The target is a NUMOD4 domain-containing protein from Bacteroidota: MILPFSTKINGKPNYFIEKIWRGFLHSRISSYCMYNIYNKCYSDAFGEIWDDKIDLLPKIHTIRLDNSNRWKEGNKIHFVINNRTAKRFQFAPVLDCVRIQKIEIIHKNKPIVKIDGRELNIYELQRLSSNDCFESVEDFFNYFKEDFKGKIIHWTNIKY

The starting design is a minibinder of 64 residues: QRLTPLERAQQAMRHQVRQLSRAAEEAGGASERDQRELRDTFESGLEALEDDDRDAEDADDDAY

Predicted starting complex, target first:
């Protein structure tokens, strides 16, 4: 299945490619040789190189709407930018979807997060936020300002 | 010549695989594991393009 990624949020670069590759290299899911190969192809296509020298937080999963329940364990994940355009580019090797967890974000009196029906404590929220490359729980809720119901798509063995 | 959206995506995928293979050769060759990864990515990618064409639902918000 294709997992599309943007390169910008609110007009600003999000560095998701670099953050996702940082996770791959830390976990040894892929090699530095493969990183260089994909980075070279990206440079040839877009005229830029990936910059991972700064304190990038790894992105080891993603949170998506999935009303049709398309995502399942064992699905192949294709990491793609510019999907359905002439500049379509797959920026990483295919991986397996290791786990799917249901996520709900609820903004009644204070924001809370439930994963598979269980409310997270603050330490679990900090961990979820950091693993999705948010710098803080505040940043997580500044992005998820409204009630949200979807899936966490995992390509590592972490479980909440 | 008019290519369908699917045919255009398949052409782009074939082109990208050729570029990845060329980059691997220029880097002094990829390991046998890395070469398998490239083949698996291409073969699975063609299937994923067909699935994406059929299941053009759930617009991704390009979110975290």
């Amino acid at each position: 299945m294709i997992l599309p990624f943007s390169t910008k949020i609110n007009g600003k670069p999000n560095y998701f490619i670099e953050k996702i590759w940082r996770g791959f290299l830390h976990s040894r899911i892929s090699s530095y040789c493969m990183y260089n190969i994909y980075n070279k192809c990206y440079s040839d296509a877009f005229g830029e190189i990936w910059d991972d020298k700064i304190d990038l937080l790894p992105k080891i999963h993603t949170i998506r709407l999935d009303n049709s329940n398309r995502w399942k364990e064992g699905n192949k994940i294709h990491f793609v930018i510019n999907n359905r355009t002439a500049k379509r580019f797959q920026f990483a090797p295919v991986l397996d979807c290791v786990r799917i967890q249901k996520i709900e974000i609820i903004h009644k009196n204070k924001p809370i997060v439930k994963i598979d029906g269980r409310e997270l404590n603050i330490y679990e929220l900090q961990r979820l936020s950091s693993n999705d490359c948010f710098e803080s729980v505040e940043d997580f809720f500044n992005y998820f300002k409204e009630d949200f119901k979807g899936k966490i798509i995992h390509w590592t063995n972490i479980k909440y | 010549q008019r290519l369908t959206p699917l045919e255009r995506a398949q052409q782009a995928m074939r082109h990208q695989v050729r570029q990845l293979s060329r980059a691997a050769e220029e880097a002094g060759g990829a390991s046998e594991r890395d070469q398998r990864e490239l083949r698996d990515t291409f073969e699975s990618g063609l299937e994923a393009l067909e699935d994406d064409d059929r299941d053009a639902e759930d617009a991704d918000d390009d979110a975290y």

The site is an extended one. The binder's first helix lies against target I37, Y38, C41, F89 and Q90. Its second runs from target S31 and M34 past V94 and H78 to R70 and R84, and an acidic tail ends among target F16, F134 and Y143. All structures and effects on binding described here are computed, not measured in a laboratory.

The first variant combines A12I and Y64R. Binder A12, in the first helix, has no steady partner, while the terminal Y64 nestles among target I9, F16, F134 and Y143. This binder is predicted to bind far more strongly than the start, and both substitutions are carried forward. I12 reaches target A86 and R88. R64 keeps the aromatic neighbours and hydrogen-bonds to the backbone of target D132 and C133, despite the like charge of K59 nearby. Either substitution could account for the gain.

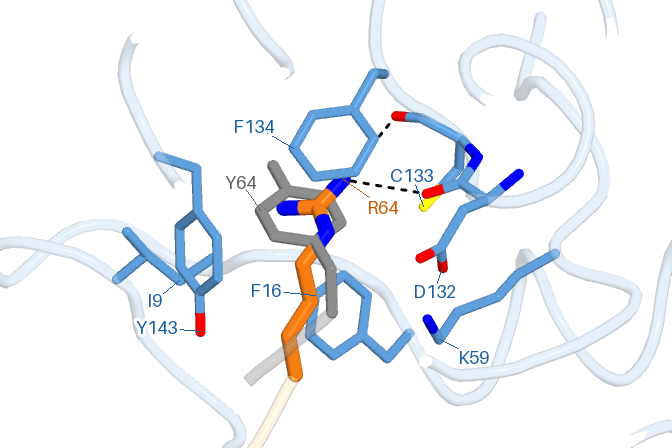
Y64R, with the old side chain gray, the new one orange, and target residues including F16, D132 and Y143 blue. Only one of the repeated predictions is pictured each time, with dashes for its possible hydrogen bonds; the description keeps to bonds found in a majority of the models.

D55H replaces a second-helix aspartate that forms a salt bridge with target R70. Compared with the best design so far, it is predicted to enhance affinity, and it is kept. H55 lies against R70 and hydrogen-bonds to it, while binder D51 takes over the salt bridge. The arginine may benefit from having both a ring and a carboxylate as partners.

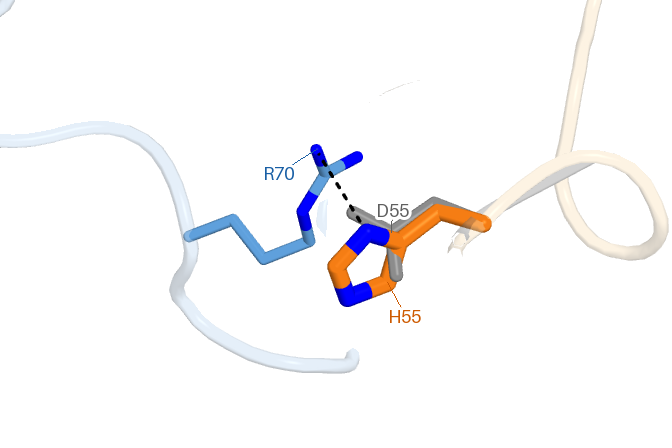
D55H beside target R70.

H55E and R64D put acids in place of that histidine and of the binder's terminal arginine in the aromatic pocket. In predicted binding, the variant is impaired. E55 still touches target R70, but D64 loses the pocket contacts and sits near target D132. Repulsion there plausibly contributes.

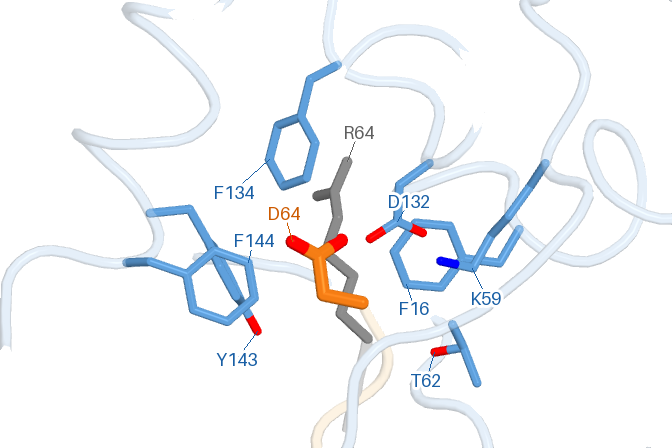
R64D with target F16, K59, D132 and Y143.

Next come A23Y and R33Q. Binder A23, in the first helix, touches target I37 and K40, and R33, in the second, hydrogen-bonds to the backbone of target I29. This binder is expected to bind about as strongly as the best design so far, and ties are not carried forward. Y23 adds a hydrogen bond to target D44, while Q33 has no lasting contact. The changes may cancel, or both may matter little.

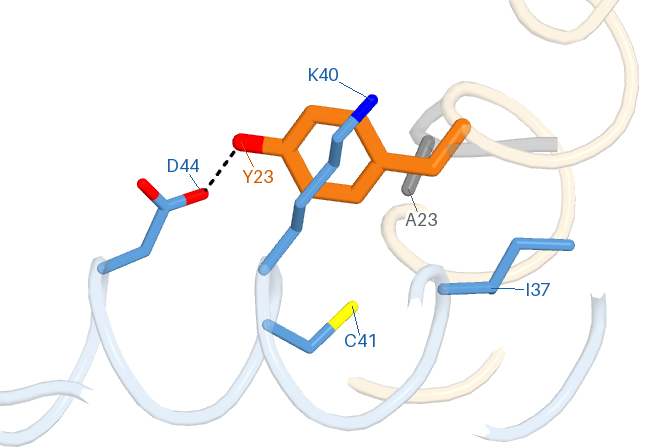
A23Y with target I37, K40, C41 and D44.

H55D and D61N alter the histidine at target R70 and a tail aspartate that bonds with target N83 and R84. Together they are predicted to reduce affinity. N61 hydrogen-bonds to the N83 backbone but loses the R84 salt bridge. Since H55D undoes a favorable substitution, the cost of D61N itself is uncertain.

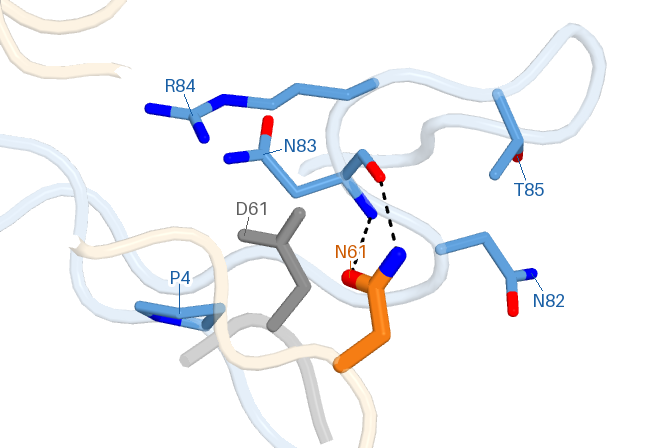
D61N near target N82, N83 and R84.

Q16Y enlarges a first-helix glutamine that rests on target F89 and Q90 and hydrogen-bonds to the Q90 backbone. Modelled binding is impaired. Y16 keeps those contacts and adds target Y38 and C41, but binder I12 loses its hold on target A86 and R88. The ring may be accommodated only by shifting the helix.

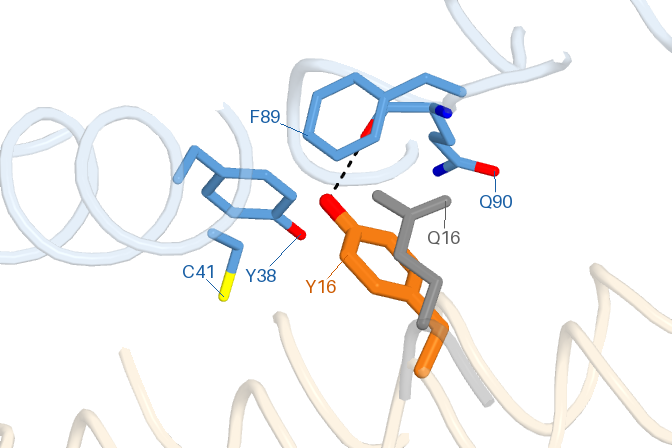
Q16Y among target Y38, C41, F89 and Q90.

R33E reverses the charge of the binder residue bonded to the backbone of target I29. The variant is computed to bind about as strongly as the best design so far. E33 finds no stable partner, suggesting that this hydrogen bond is dispensable.

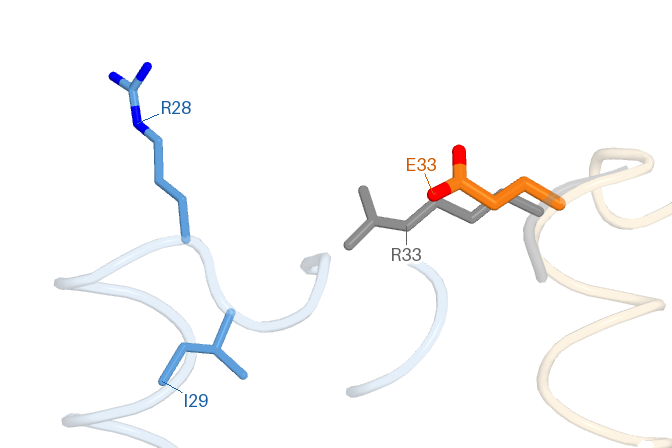
R33E beside target R28 and I29.

L49Y and D51A fall in the second helix, where L49 grazes target I2 and R88 and D51 pairs with target R70. They are predicted to reduce affinity sharply. Y49 gains a hydrogen bond to R88, but A51 cannot form the salt bridge. The missing charge, the bulkier ring or both may be responsible.

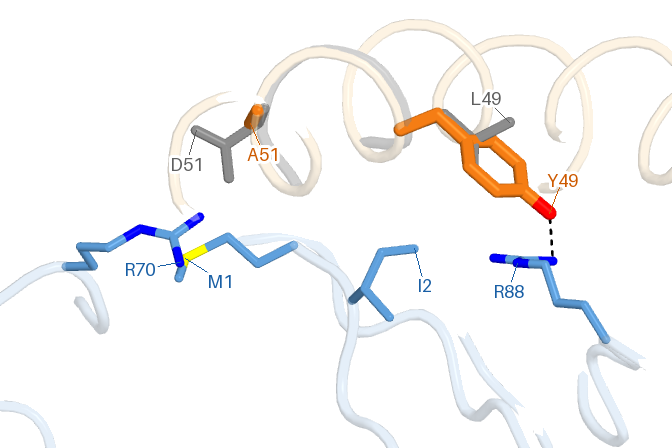
L49Y and D51A with target M1, I2, R70 and R88.

L38G and H55A trim second-helix side chains that lie against target M34 and R70, respectively. Predicted binding suffers. G38 loses M34, A55 touches R70 without a hydrogen bond, and binder T41 loses its bond to target V94. Glycine may also loosen the helix, though the two effects cannot be separated.

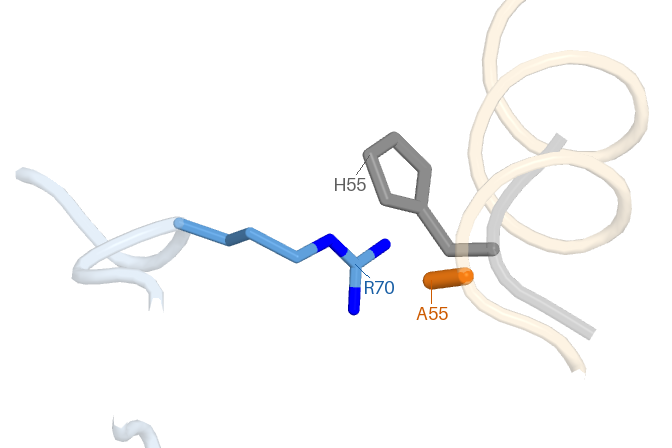
H55A beside target R70.

H55W offers target R70 a larger ring in place of the hydrogen-bonded histidine. This binder is expected to bind about as well as the best design so far. W55 lies against target S68 and R70 with no hydrogen bond, so a flat ring may matter more here than the bond.

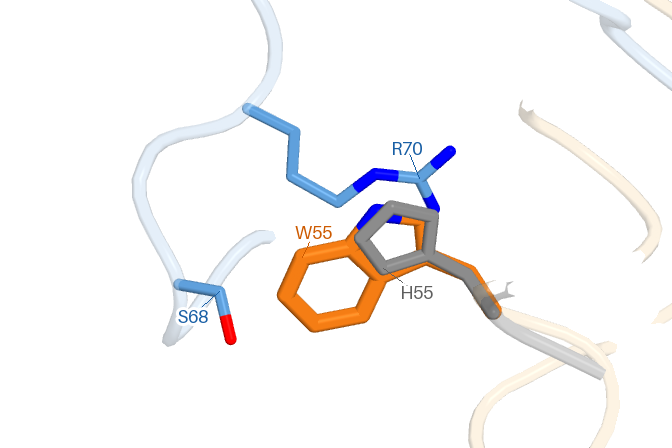
H55W with target S68 and R70.

D62N neutralizes a tail residue that only brushes target S6. It is predicted to preserve affinity. N62 is just as peripheral, which probably explains the indifference to charge.

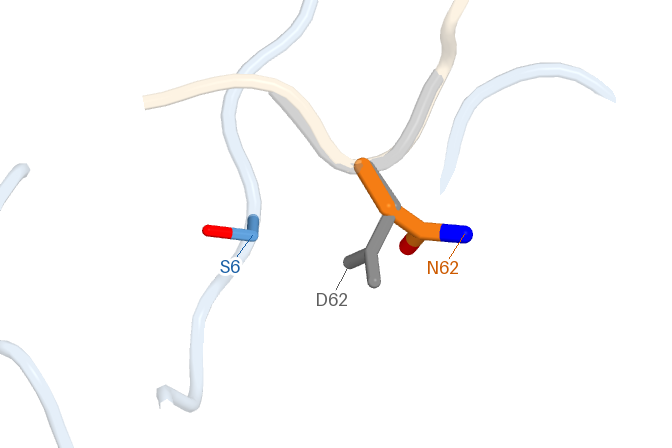
D62N near target S6.

D52M and A59L both lie near target R84. Binder D52 forms a salt bridge with it and a hydrogen bond with target N83, while A59, in the tail, scarcely reaches it. Computed binding is essentially unchanged. M52 gives up those bonds but stays against target I2 and R84, and L59 meets target P4. New nonpolar contact may offset the polar losses.

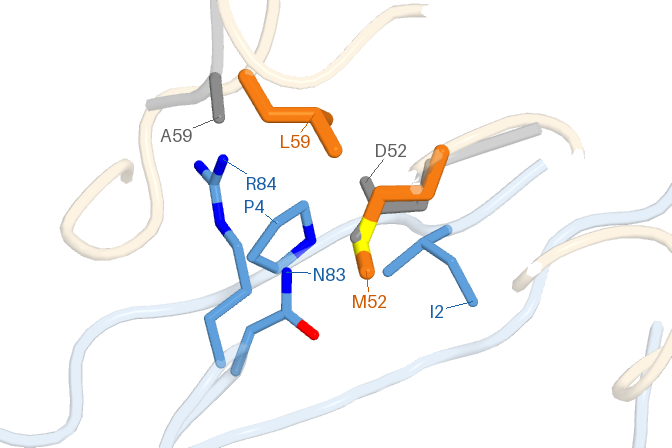
D52M and A59L with target I2, P4, N83 and R84.

I12Y and D61S replace the isoleucine on target A86 and R88 and the aspartate held by target N83 and R84. This binder is predicted to bind more weakly than the best design so far. Y12 retains only A86, and S61 makes no steady contact, so either loss could explain the decline.

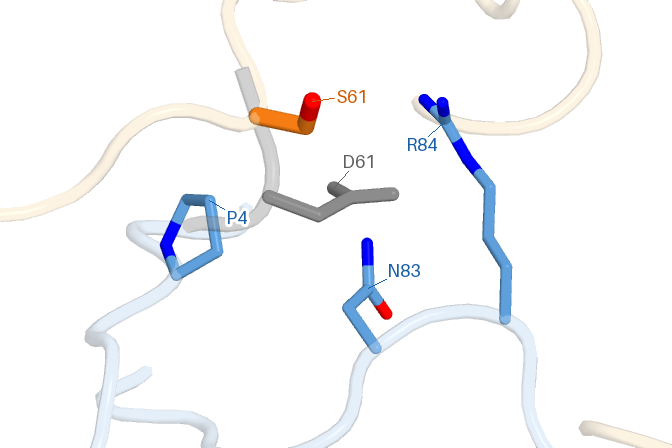
D61S with target P4, N83 and R84.

Q16F and A63Q change the glutamine bonded to target Q90 and a tail alanine that meets target S6 and the target's own R64. The pair is predicted to lower affinity. Q63 keeps the alanine's contacts, whereas F16 reaches target Y38 but forfeits the hydrogen bond. Binder I12 again loses target R88, consistent with a ring at position 16 disturbing the first helix.

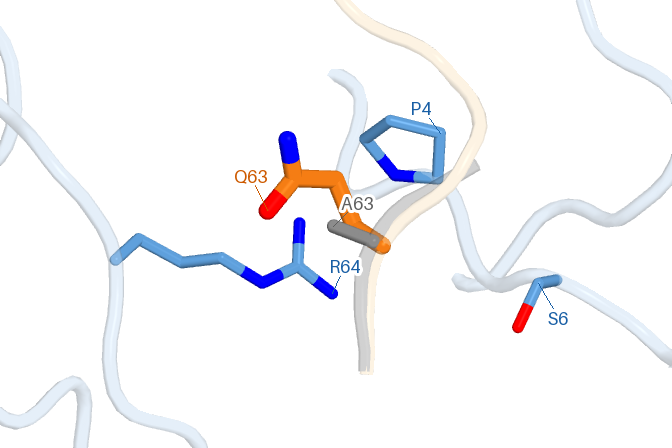
A63Q with target P4, S6 and R64.

M13W and D40Y place an aromatic residue in each helix. Binder M13 only skims target R88 and Q90, as D40 does target V94. In predicted binding, the variant is improved, and it becomes the best design so far. W13 settles against Q90, Y40 lies on target K76 and V94, and binder E37 gains a hydrogen bond to target S30. The rings probably cover underused surface, though their separate shares are unknown.

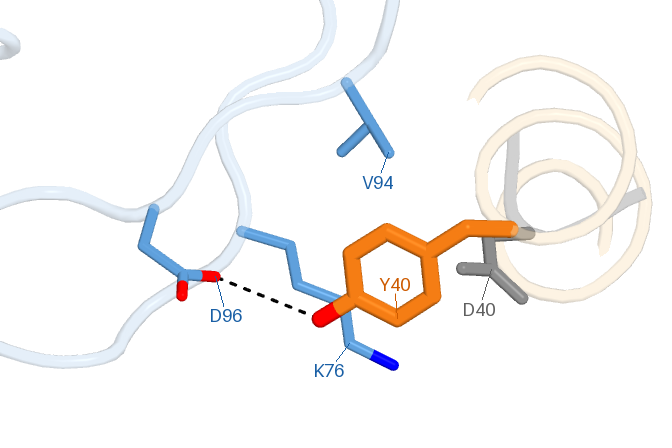
D40Y with target K76, V94 and D96.

A23W and L38W enlarge an alanine now at the fringe of target I37, K40 and C41, and the leucine on target M34. This binder is modelled to bind about as strongly as the best design so far. W23 hydrogen-bonds to target D44 and W38 adds target Y38, but binder D34 loses target S31 and M34. The bulk seems to trade one set of contacts for another.

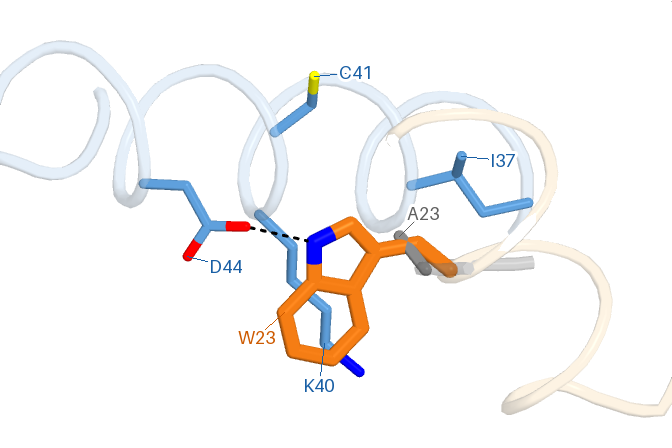
A23W with target I37, K40, C41 and D44.

A56W and R64E replace a second-helix alanine in slight contact with target R84 and the binder's arginine in the aromatic pocket. They are predicted to reduce affinity. W56 rests on R84. E64 stays in the pocket and pairs with target K59, but loses the hydrogen bonds to the backbone of target D132 and C133. As with D64, an acid close to D132 may be unfavorable.

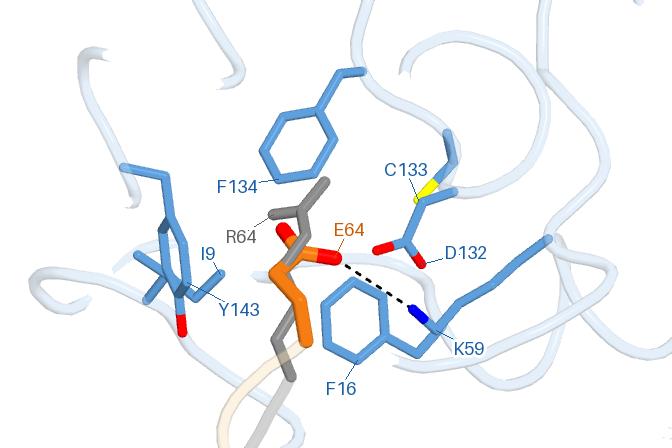
R64E with target F16, K59, D132, C133 and Y143.

I12P and T41M change the isoleucine on target A86 and R88 and a second-helix threonine hydrogen-bonded to the backbone of target V94. Predicted binding is severely impaired. P12 loses both contacts, and M41 reaches target Y38 and Q90 but cannot make the threonine's bond. Proline may also distort the first helix, although neither substitution is tested alone.

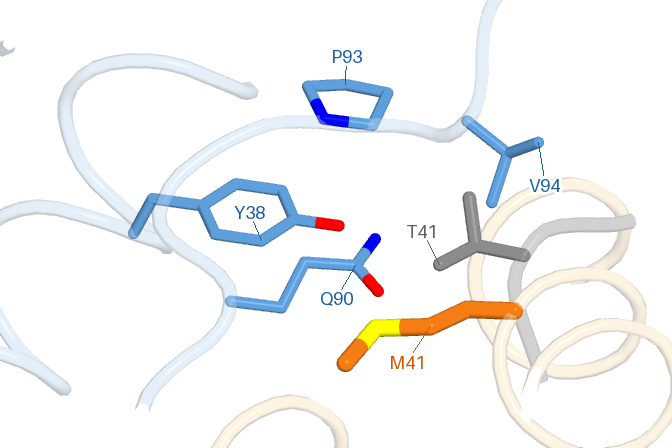
T41M with target Y38, Q90, P93 and V94.

The best design overall carries A12I, M13W, D40Y, D55H and Y64R. Its interface is modelled with confidence, and it is predicted to bind far more strongly than the start: QRLTPLERAQQIWRHQVRQLSRAAEEAGGASERDQRELRYTFESGLEALEDDDRHAEDADDDAR

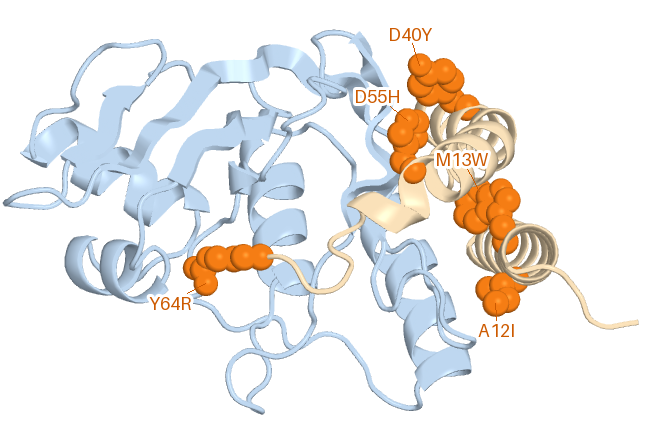
The final complex, with the target pale blue, the binder pale orange, and side chains that differ from the start as orange spheres.

For this target, the predictions favor a first helix with a branched nonpolar residue at 12 against target A86 and R88, and glutamine at 16 bonded to target Q90. They favor aromatic residues at binder positions 13 and 40, taken together, and a ring at 55 with an acid at 51 around target R70. The best models also retain binder L38 on target M34, T41 on target V94 and D61 at target N83 and R84, and end in an arginine that donates hydrogen bonds within the aromatic pocket. Several of these preferences rest on paired substitutions. Binder positions 23, 33 and 62 appear tolerant. The predictions disfavor a ring at 16 and, with less certain attribution, an acid at 64, proline at 12, glycine at 38, and tyrosine at 49 combined with loss of the acid at 51.